# Side-chain swaps in a minibinder against the thioesterase YigI

The target was YigI, a bacterial medium/long-chain acyl-CoA thioesterase. Its site lay on a face of β-strands with adjoining loops and a stretch of helix, where nonpolar side chains sat among charged ones. The binder, an 84-residue miniprotein, met this face mainly with its own strands.

Target sequence: MDQLSLESRIRQSFDRQSLMRTLGAELVSVGDGEVHIRLPAAPHIAQQHGFAHAGAIASIADSACGYACLSRMGASDAVLSVEFKINLMAPATGSAFLAVGKVLRAGRTISVATAEVFAESEDAEPRCIAIMQATMMRVEARGGLSG

Starting binder sequence: DKDKKRSERVKLKDKKTGNTYVVGVYVDRKKILASIVKEDKKGDREAYLLKGKRNKEGVEKMLKKAKKYKLNVPAEYLEKFLKQ

A model of the two together, with the target as the first chain:
Amino acid sequence: MDQLSLESRIRQSFDRQSLMRTLGAELVSVGDGEVHIRLPAAPHIAQQHGFAHAGAIASIADSACGYACLSRMGASDAVLSVEFKINLMAPATGSAFLAVGKVLRAGRTISVATAEVFAESEDAEPRCIAIMQATMMRVEARGGLSG
Amino acid sequence: DKDKKRSERVKLKDKKTGNTYVVGVYVDRKKILASIVKEDKKGDREAYLLKGKRNKEGVEKMLKKAKKYKLNVPAEYLEKFLKQ
Repeated sequence: MDQLSLESRIRQSFDRQSLMRTLGAELVSVGDGEVHIRLPAAPHIAQQHGFAHAGAIASIADSACGYACLSRMGASDAVLSVEFKINLMAPATGSAFLAVGKVLRAGRTISVATAEVFAESEDAEPRCIAIMQATMMRVEARGGLSG
Repeated sequence: DKDKKRSERVKLKDKKTGNTYVVGVYVDRKKILASIVKEDKKGDREAYLLKGKRNKEGVEKMLKKAKKYKLNVPAEYLEKFLKQ
């Protein structure tokens, strides 16, 4: 599938995901088993100490894993999360966060992906603050889902 | 056309260091987003976010930041893409 068609399909799916809109997440890059999702820091995703909430970090990581897997699937396929584990290794501080999702193994039905989440600030080197491994399931269009 | 969205994804290699980069760039009416994922020979990864306004000053600030991070190969690519 060429890059323009692949990106358009995944951006349409991303735009339909109201959670990403609620979080303020932005899709930066899509292609060949790797997806980049940016999340600006904001009060509405903060936890009680002002860090980005672990749920917000997990949400962009999960979406990055799912779309990374979907980028290796057919145009009418959909993807559903089966399982993920996230390790939150550092406080989520910074001006924005980038989830980098990458396929580890693309099976016919089951795929495994990882995501790394990096925190950015104006004056510091980026830091990896979280790592996710996820299991994703391909669902064919005949299953009633697309995207 | 100011309303036209542009995006691209490219894999780049710096042969001097052996670093590879996955560079994503997305441009819409108001903003430019770029992500640069650097991977060294050992497989260790770092990721950089760049954001700027869709104007000359915004582009210049983004490129200056990429050069500050020593991301010269991605910066050259971004400069060519954004000047189109």

All structures and binding changes here came from computation on predicted interfaces, and none was measured. Each trial made one swap in the working design, the best sequence up to that point, and was compared with it.

## Aspartate in place of Ser35

Ser35, on the binder's third strand, lay against the target's Val28, His36 and Leu98 and hydrogen-bonded to the histidine. With aspartate there, computed binding went down, and the swap was dropped. The new residue kept Val28 and Leu98 but lost His36, and neighboring binder residues shed contacts too. A carboxylate is costly to strip of water, and it probably fitted poorly between nonpolar side chains.

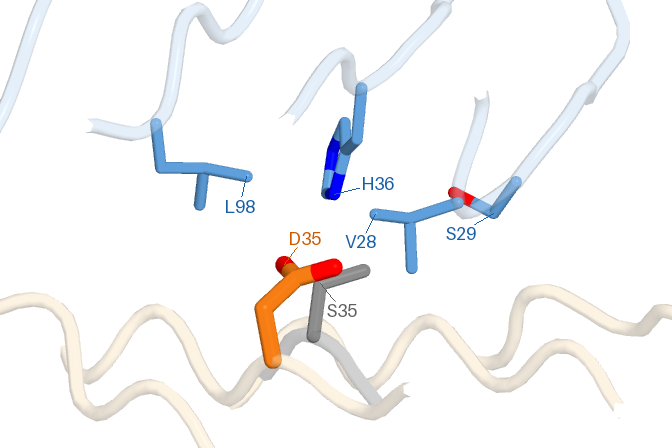
Aspartate in place of binder Ser35 near the target's Val28, His36 and Leu98, with the old side chain gray, the new one orange and target residues blue. In every panel, a dashed line is a polar contact in that particular model; the text follows the consensus of the predictions, so the two can differ.

## Aspartate in place of Ala47

The next trial put aspartate at Ala47, on the binder's fourth strand, where the methyl group rested on the target's Phe118. The variant ranked far worse, and alanine stayed. No reliable bound arrangement emerged, so its contacts could not be read. Plausibly, a larger, charged group could not be accommodated against the aromatic ring.

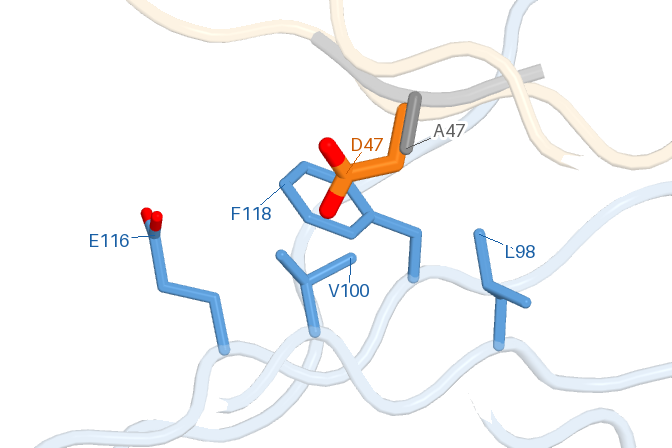
Aspartate in place of binder Ala47, with the variant laid onto the earlier design's pose near the target's Leu98, Val100, Glu116 and Phe118.

## Isoleucine in place of Val37

Val37, on the binder's third strand, touched the target's His36 and Val100. Isoleucine, one carbon larger, underperformed in silico and was not kept. It retained His36 but lost Val100, which suggested that valine's shape mattered as well as its nonpolar character.

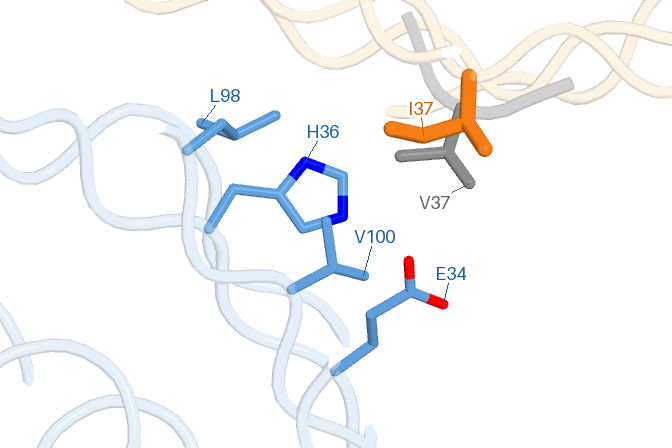
Isoleucine in place of binder Val37, with the target's Glu34, His36, Leu98 and Val100.

## Valine in place of Glu46

Glu46, on the binder's fourth strand, sat close to another negative charge, the target's loop residue Glu125. When valine replaced it, predicted affinity rose, and this variant became the working design. Val46 settled against the target's Pro126. The binder's Tyr48 also gained contact with Glu125, and its Tyr69 formed a hydrogen bond to the backbone of the target's Ser121. The swap likely both relieved repulsion and gave the proline ring a nonpolar partner.

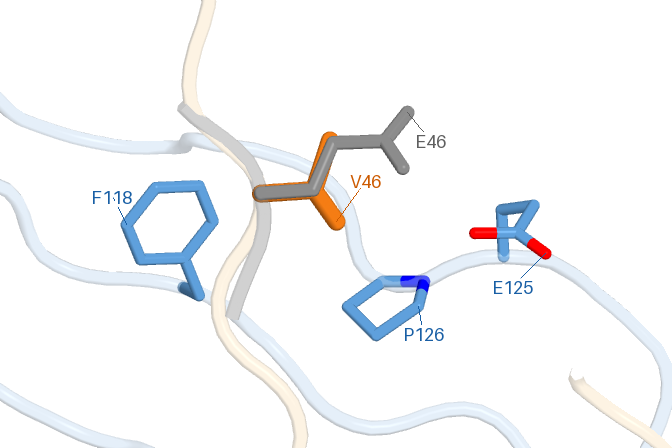
Valine in place of binder Glu46, with the target's Phe118, Glu125 and Pro126.

## Tyrosine in place of Ser35

This trial placed tyrosine at binder Ser35, amid the target's Val28, Leu98 and the hydrogen-bonded His36. The calculation strongly disfavored it, and serine remained. The variant yielded no dependable model of the complex. Tyrosine retains a hydroxyl but holds it at the far end of a bulky ring. Together with the aspartate result, this pointed to a confined spot suited to a small, neutral residue.

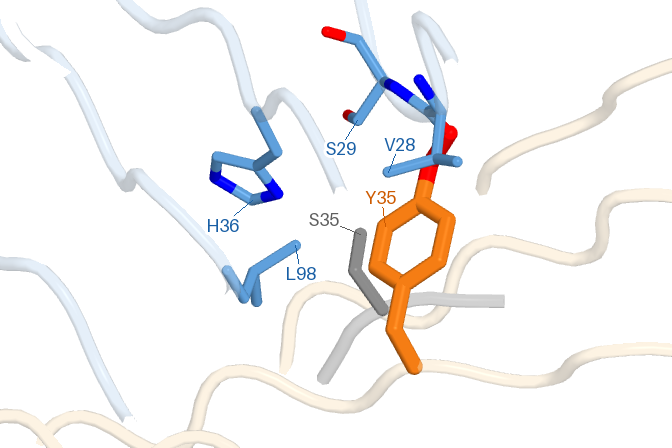
Tyrosine in place of binder Ser35, with the target's Val28, Ser29, His36 and Leu98.

## Isoleucine in place of Val46

The binder's Val46, which leaned on the target's Pro126, was exchanged for isoleucine. Computed binding stayed about level, so valine was retained. Isoleucine made the same proline contact. Both residues branch at the β-carbon and suit strands, and the extra carbon apparently added nothing useful.

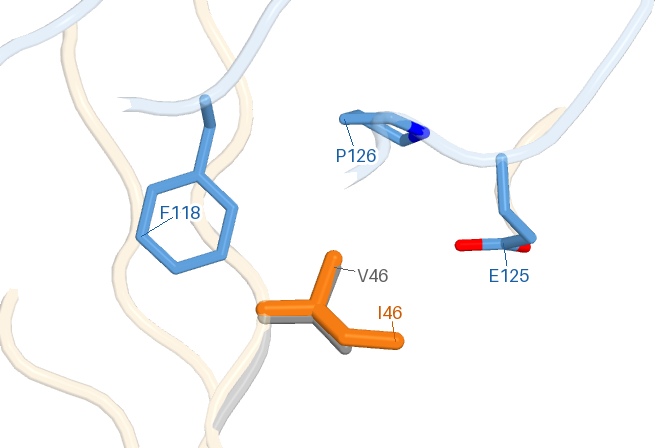
Isoleucine in place of binder Val46, with the target's Phe118, Glu125 and Pro126.

## Methionine in place of Tyr26

Tyr26, on the binder's second strand, lay against Arg11 in the target's helix. A methionine variant ranked about the same and was not adopted. Methionine only grazed the target's Arg11, Leu27 and Val28. Elsewhere, the salt bridge to the target's Glu26 passed from binder Lys51 to Lys31, and the binder's Val22 and Leu33 picked up contacts. Either the ring contributed little or these shifts made up for it.

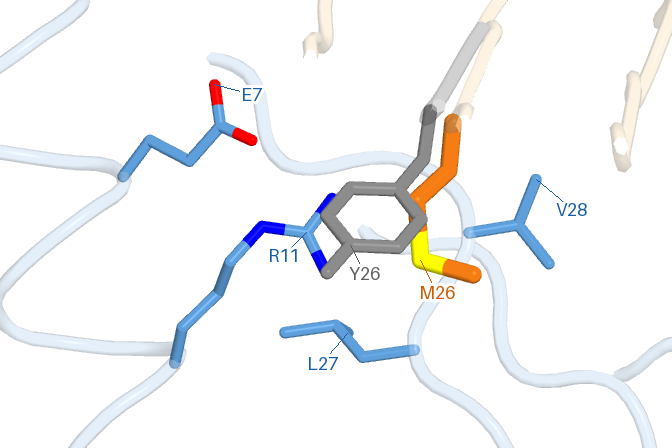
Methionine in place of binder Tyr26, with the target's Glu7, Arg11, Leu27 and Val28.

## Alanine in place of Leu33

Leu33, on the binder's third strand, covered the target's Glu26 and Val28. Trimming it to alanine made predicted affinity fall, and leucine was kept. Ala33 touched the target's Arg38 instead. The binder's Ser35 lost its packing against His36, and its Lys51 lost the salt bridge to Glu26. New hydrogen bonds from binder Ser7 apparently could not offset these losses and the missing nonpolar cover on Val28.

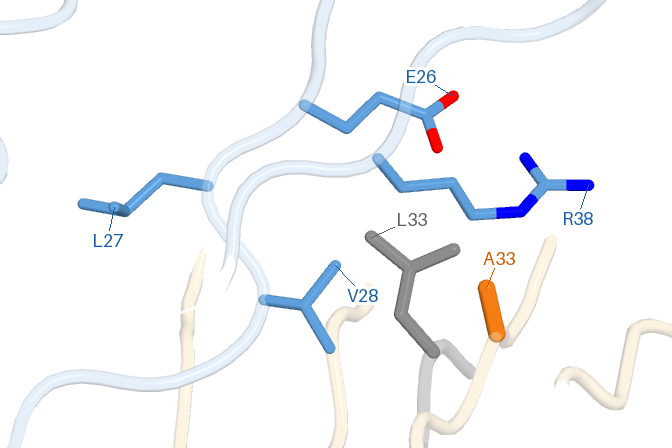
Alanine in place of binder Leu33, with the target's Glu26, Leu27, Val28 and Arg38.

## Leucine in place of Lys11

Lys11, on the binder's first strand, had no persistent contact with the target. Swapping in leucine left predicted affinity essentially unchanged, and the working design kept lysine. Leucine found no lasting partner either, so the position seemed to lie outside the interface.

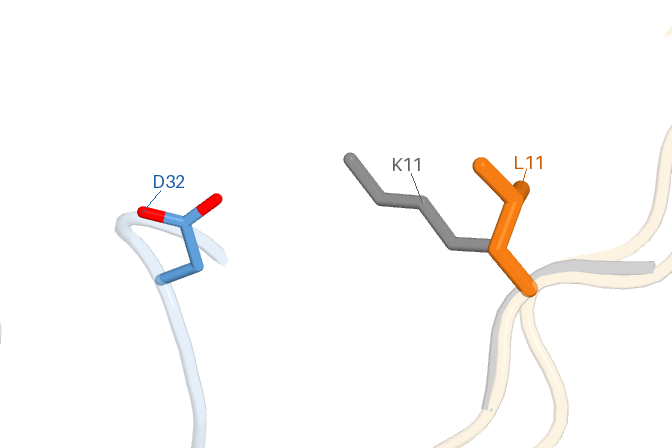
Leucine in place of binder Lys11, with the target's Asp32.

## Asparagine in place of Lys68

Lys68, in the binder's helix, formed a salt bridge with the target's loop residue Asp123. With asparagine there, the design performed about equally in silico, and the swap was set aside. The shorter, neutral side chain made no regular contact with the target. The bridge was probably worth little, as is common where water competes for both charges.

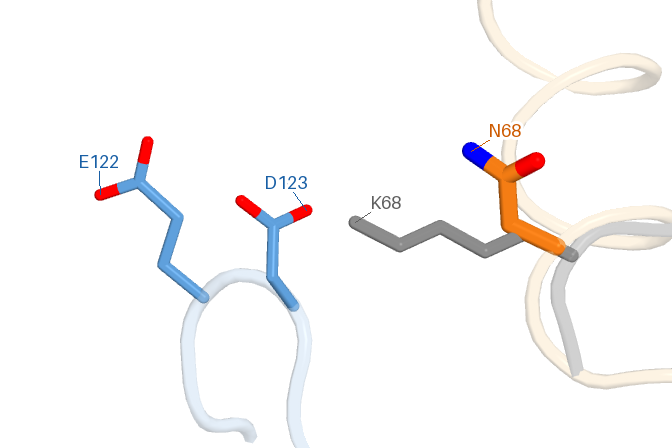
Asparagine in place of binder Lys68, with the target's Glu122 and Asp123.

## Methionine in place of Ala47

Methionine was tried at binder Ala47, opposite the target's Phe118. Computed binding went down sharply, and alanine again stayed. The long side chain reached the target's His36, Leu98 and Val100 as well as Phe118, while binder Tyr69 lost its hydrogen bond to the Ser121 backbone. Since both a charged and a nonpolar replacement fared badly, limited room was the likely common cause. The added contacts may have reflected crowding.

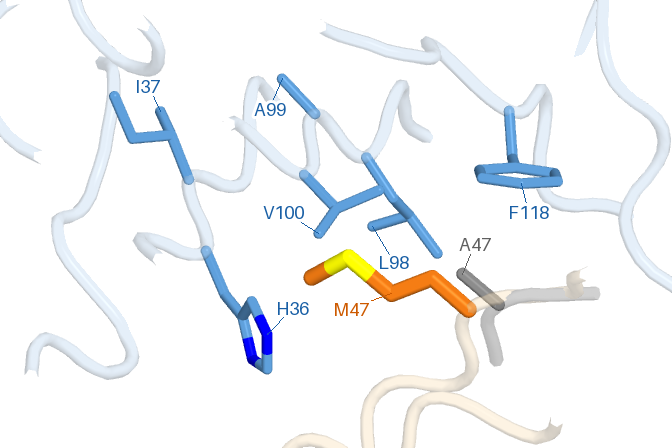
Methionine in place of binder Ala47, with the target's His36, Leu98, Val100 and Phe118.

## Alanine in place of Val46

Here alanine replaced binder Val46, the partner of the target's Pro126. The variant ranked worse and was discarded. Alanine no longer reached the proline and only brushed the target's Phe118. It was as uncharged as valine, so the benefit of valine probably involved packing as well as removal of the original negative charge.

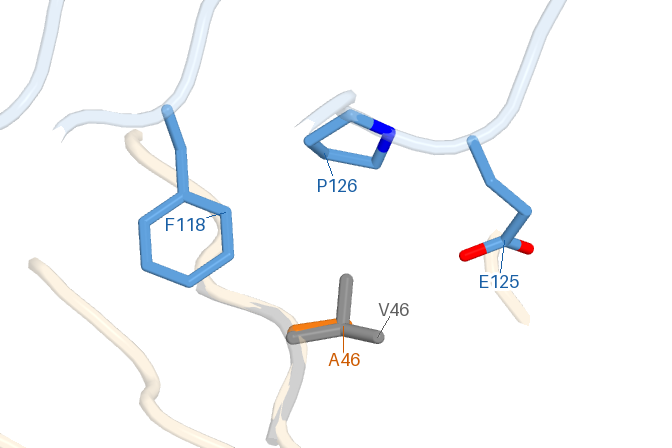
Alanine in place of binder Val46, with the target's Phe118, Glu125 and Pro126.

## Leucine in place of Tyr48

Tyr48, on the binder's fourth strand, lay across the target's Glu125 and Pro126 and hydrogen-bonded to the glutamate. Leucine underperformed by a wide margin in silico, so tyrosine remained. Leu48 kept Pro126 but lost Glu125 entirely, although binder Tyr69 gained hydrogen bonds to the target's backbone at Glu122 and Ala124. Tyrosine likely suited this loop by combining a flat ring with a hydroxyl, though the trial could not separate their contributions.

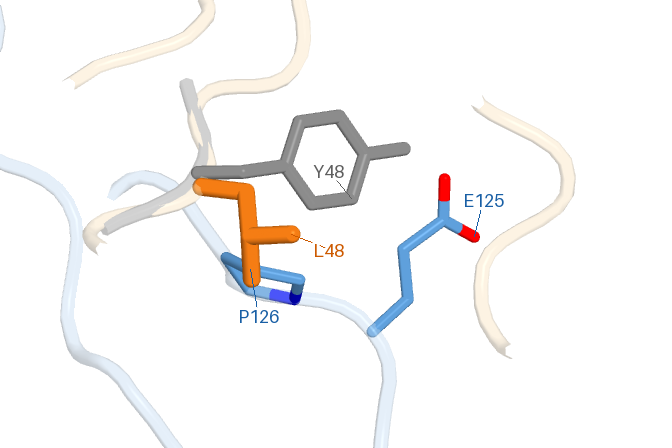
Leucine in place of binder Tyr48, with the target's Glu125 and Pro126.

## Tryptophan in place of Leu49

Leu49, on the binder's fourth strand, touched the target's Arg38, Ala96 and Leu98. The calculation showed no real preference between it and tryptophan, and leucine stayed. The large ring contacted Val28 and Arg38, giving up Ala96 and Leu98. Binder Lys51 moved away from Arg38, Ser35 lost its contact with Leu98, and Ser7 gained contacts with the target's Gln3 and Leu4. These trades appeared to cancel.

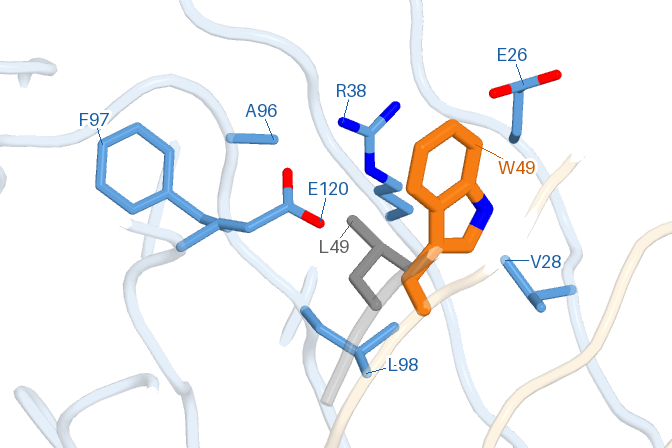
Tryptophan in place of binder Leu49, with the target's Val28, Arg38, Ala96, Leu98 and Glu120.

## Phenylalanine in place of Val46

Phenylalanine was substituted for binder Val46, beside the target's Pro126. Predicted affinity fell, and valine was kept. Despite its size, the ring missed the proline and made only glancing contact with the target's Phe118. Of the residues tried here, only valine and isoleucine engaged Pro126, suggesting that a medium, branched shape fitted best.

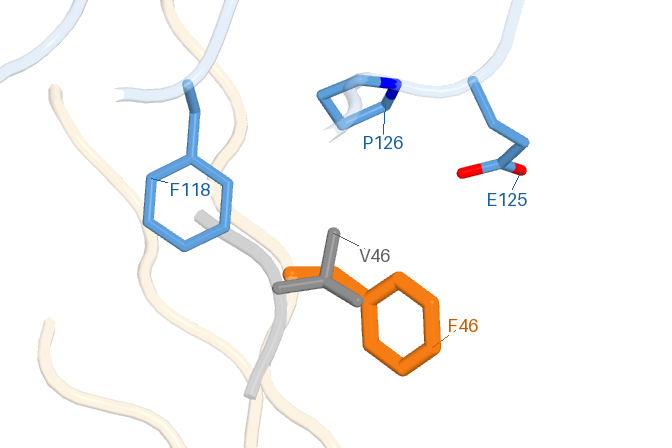
Phenylalanine in place of binder Val46, with the target's Phe118, Glu125 and Pro126.

## Serine in place of Leu49

This trial put serine at binder Leu49, which lay against the target's Arg38, Ala96 and Leu98. Computed binding went up markedly, and the variant became the working design. Ser49 hydrogen-bonded to the target's Arg38 and Glu120, made a backbone hydrogen bond with Glu120, and still touched Arg38 and Leu98. Binder Lys51 also gained packing against the target's Glu26. A small hydroxyl, able to donate and accept hydrogen bonds, probably satisfied the two charged residues in a way that neither leucine nor tryptophan had.

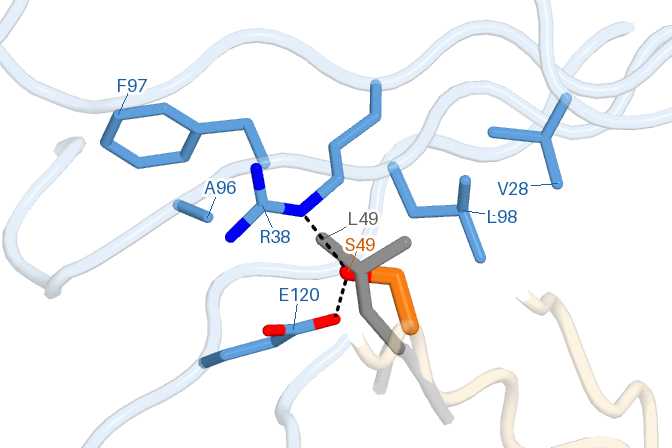
Serine in place of binder Leu49, with the target's Arg38, Ala96, Leu98 and Glu120.

## Asparagine in place of Val37

Asparagine was tried at binder Val37, which sat on the target's His36 and Val100. The swap was disfavored by the calculation and not carried forward. Asn37 made a hydrogen bond to the target's Glu34 but lost both of valine's contacts. As with isoleucine, a poorer result accompanied the loss of Val100, so that nonpolar fit likely outweighed the new polar bond.

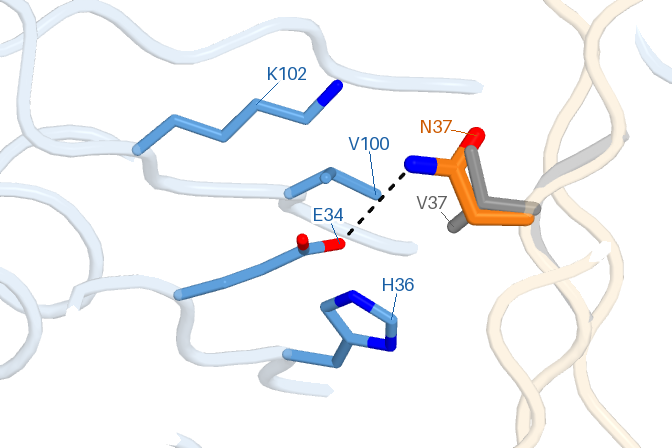
Asparagine in place of binder Val37, with the target's Glu34, His36, Val100 and Lys102.

## The final design and the target's preferences

The best design overall carried valine in place of Glu46 and serine in place of Leu49. It ranked far better than the starting binder, and its interface was predicted with confidence.

Final binder sequence: DKDKKRSERVKLKDKKTGNTYVVGVYVDRKKILASIVKEDKKGDRVAYSLKGKRNKEGVEKMLKKAKKYKLNVPAEYLEKFLKQ

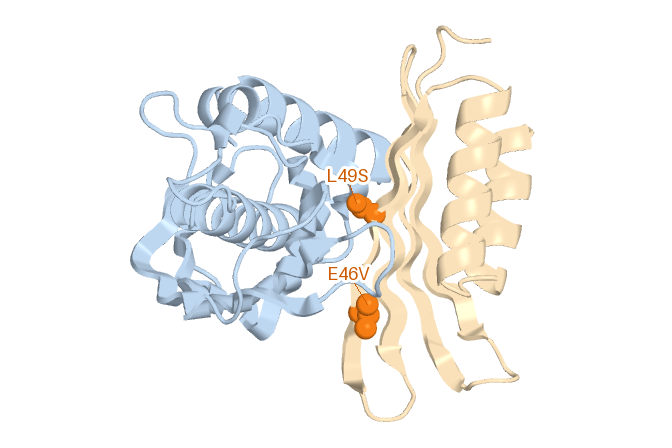
The whole final complex, with the target pale blue, the binder pale orange and the side chains that differ from the start as orange spheres.

The predictions favored an interface carried by the binder's third and fourth strands. On the third, they preferred leucine at 33 over the target's Val28, a small neutral serine at 35 beside His36, and valine at 37 against Val100. On the fourth, they favored valine or isoleucine at 46 against Pro126, alanine at 47 over Phe118, tyrosine at 48 along Glu125 and Pro126, and serine at 49 between Arg38 and Glu120. Binder positions 11, 26 and 68 tolerated the single replacement tried at each.

The calculations argued against bulk or negative charge at binder positions 35 and 47, and against an acidic, very small or aromatic residue at 46. They also disfavored shrinking Leu33, replacing Tyr48 with leucine, and making Val37 longer or polar. Overall, predicted binding was best with closely sized side chains on the target's nonpolar patches and hydroxyl groups facing its charged residues.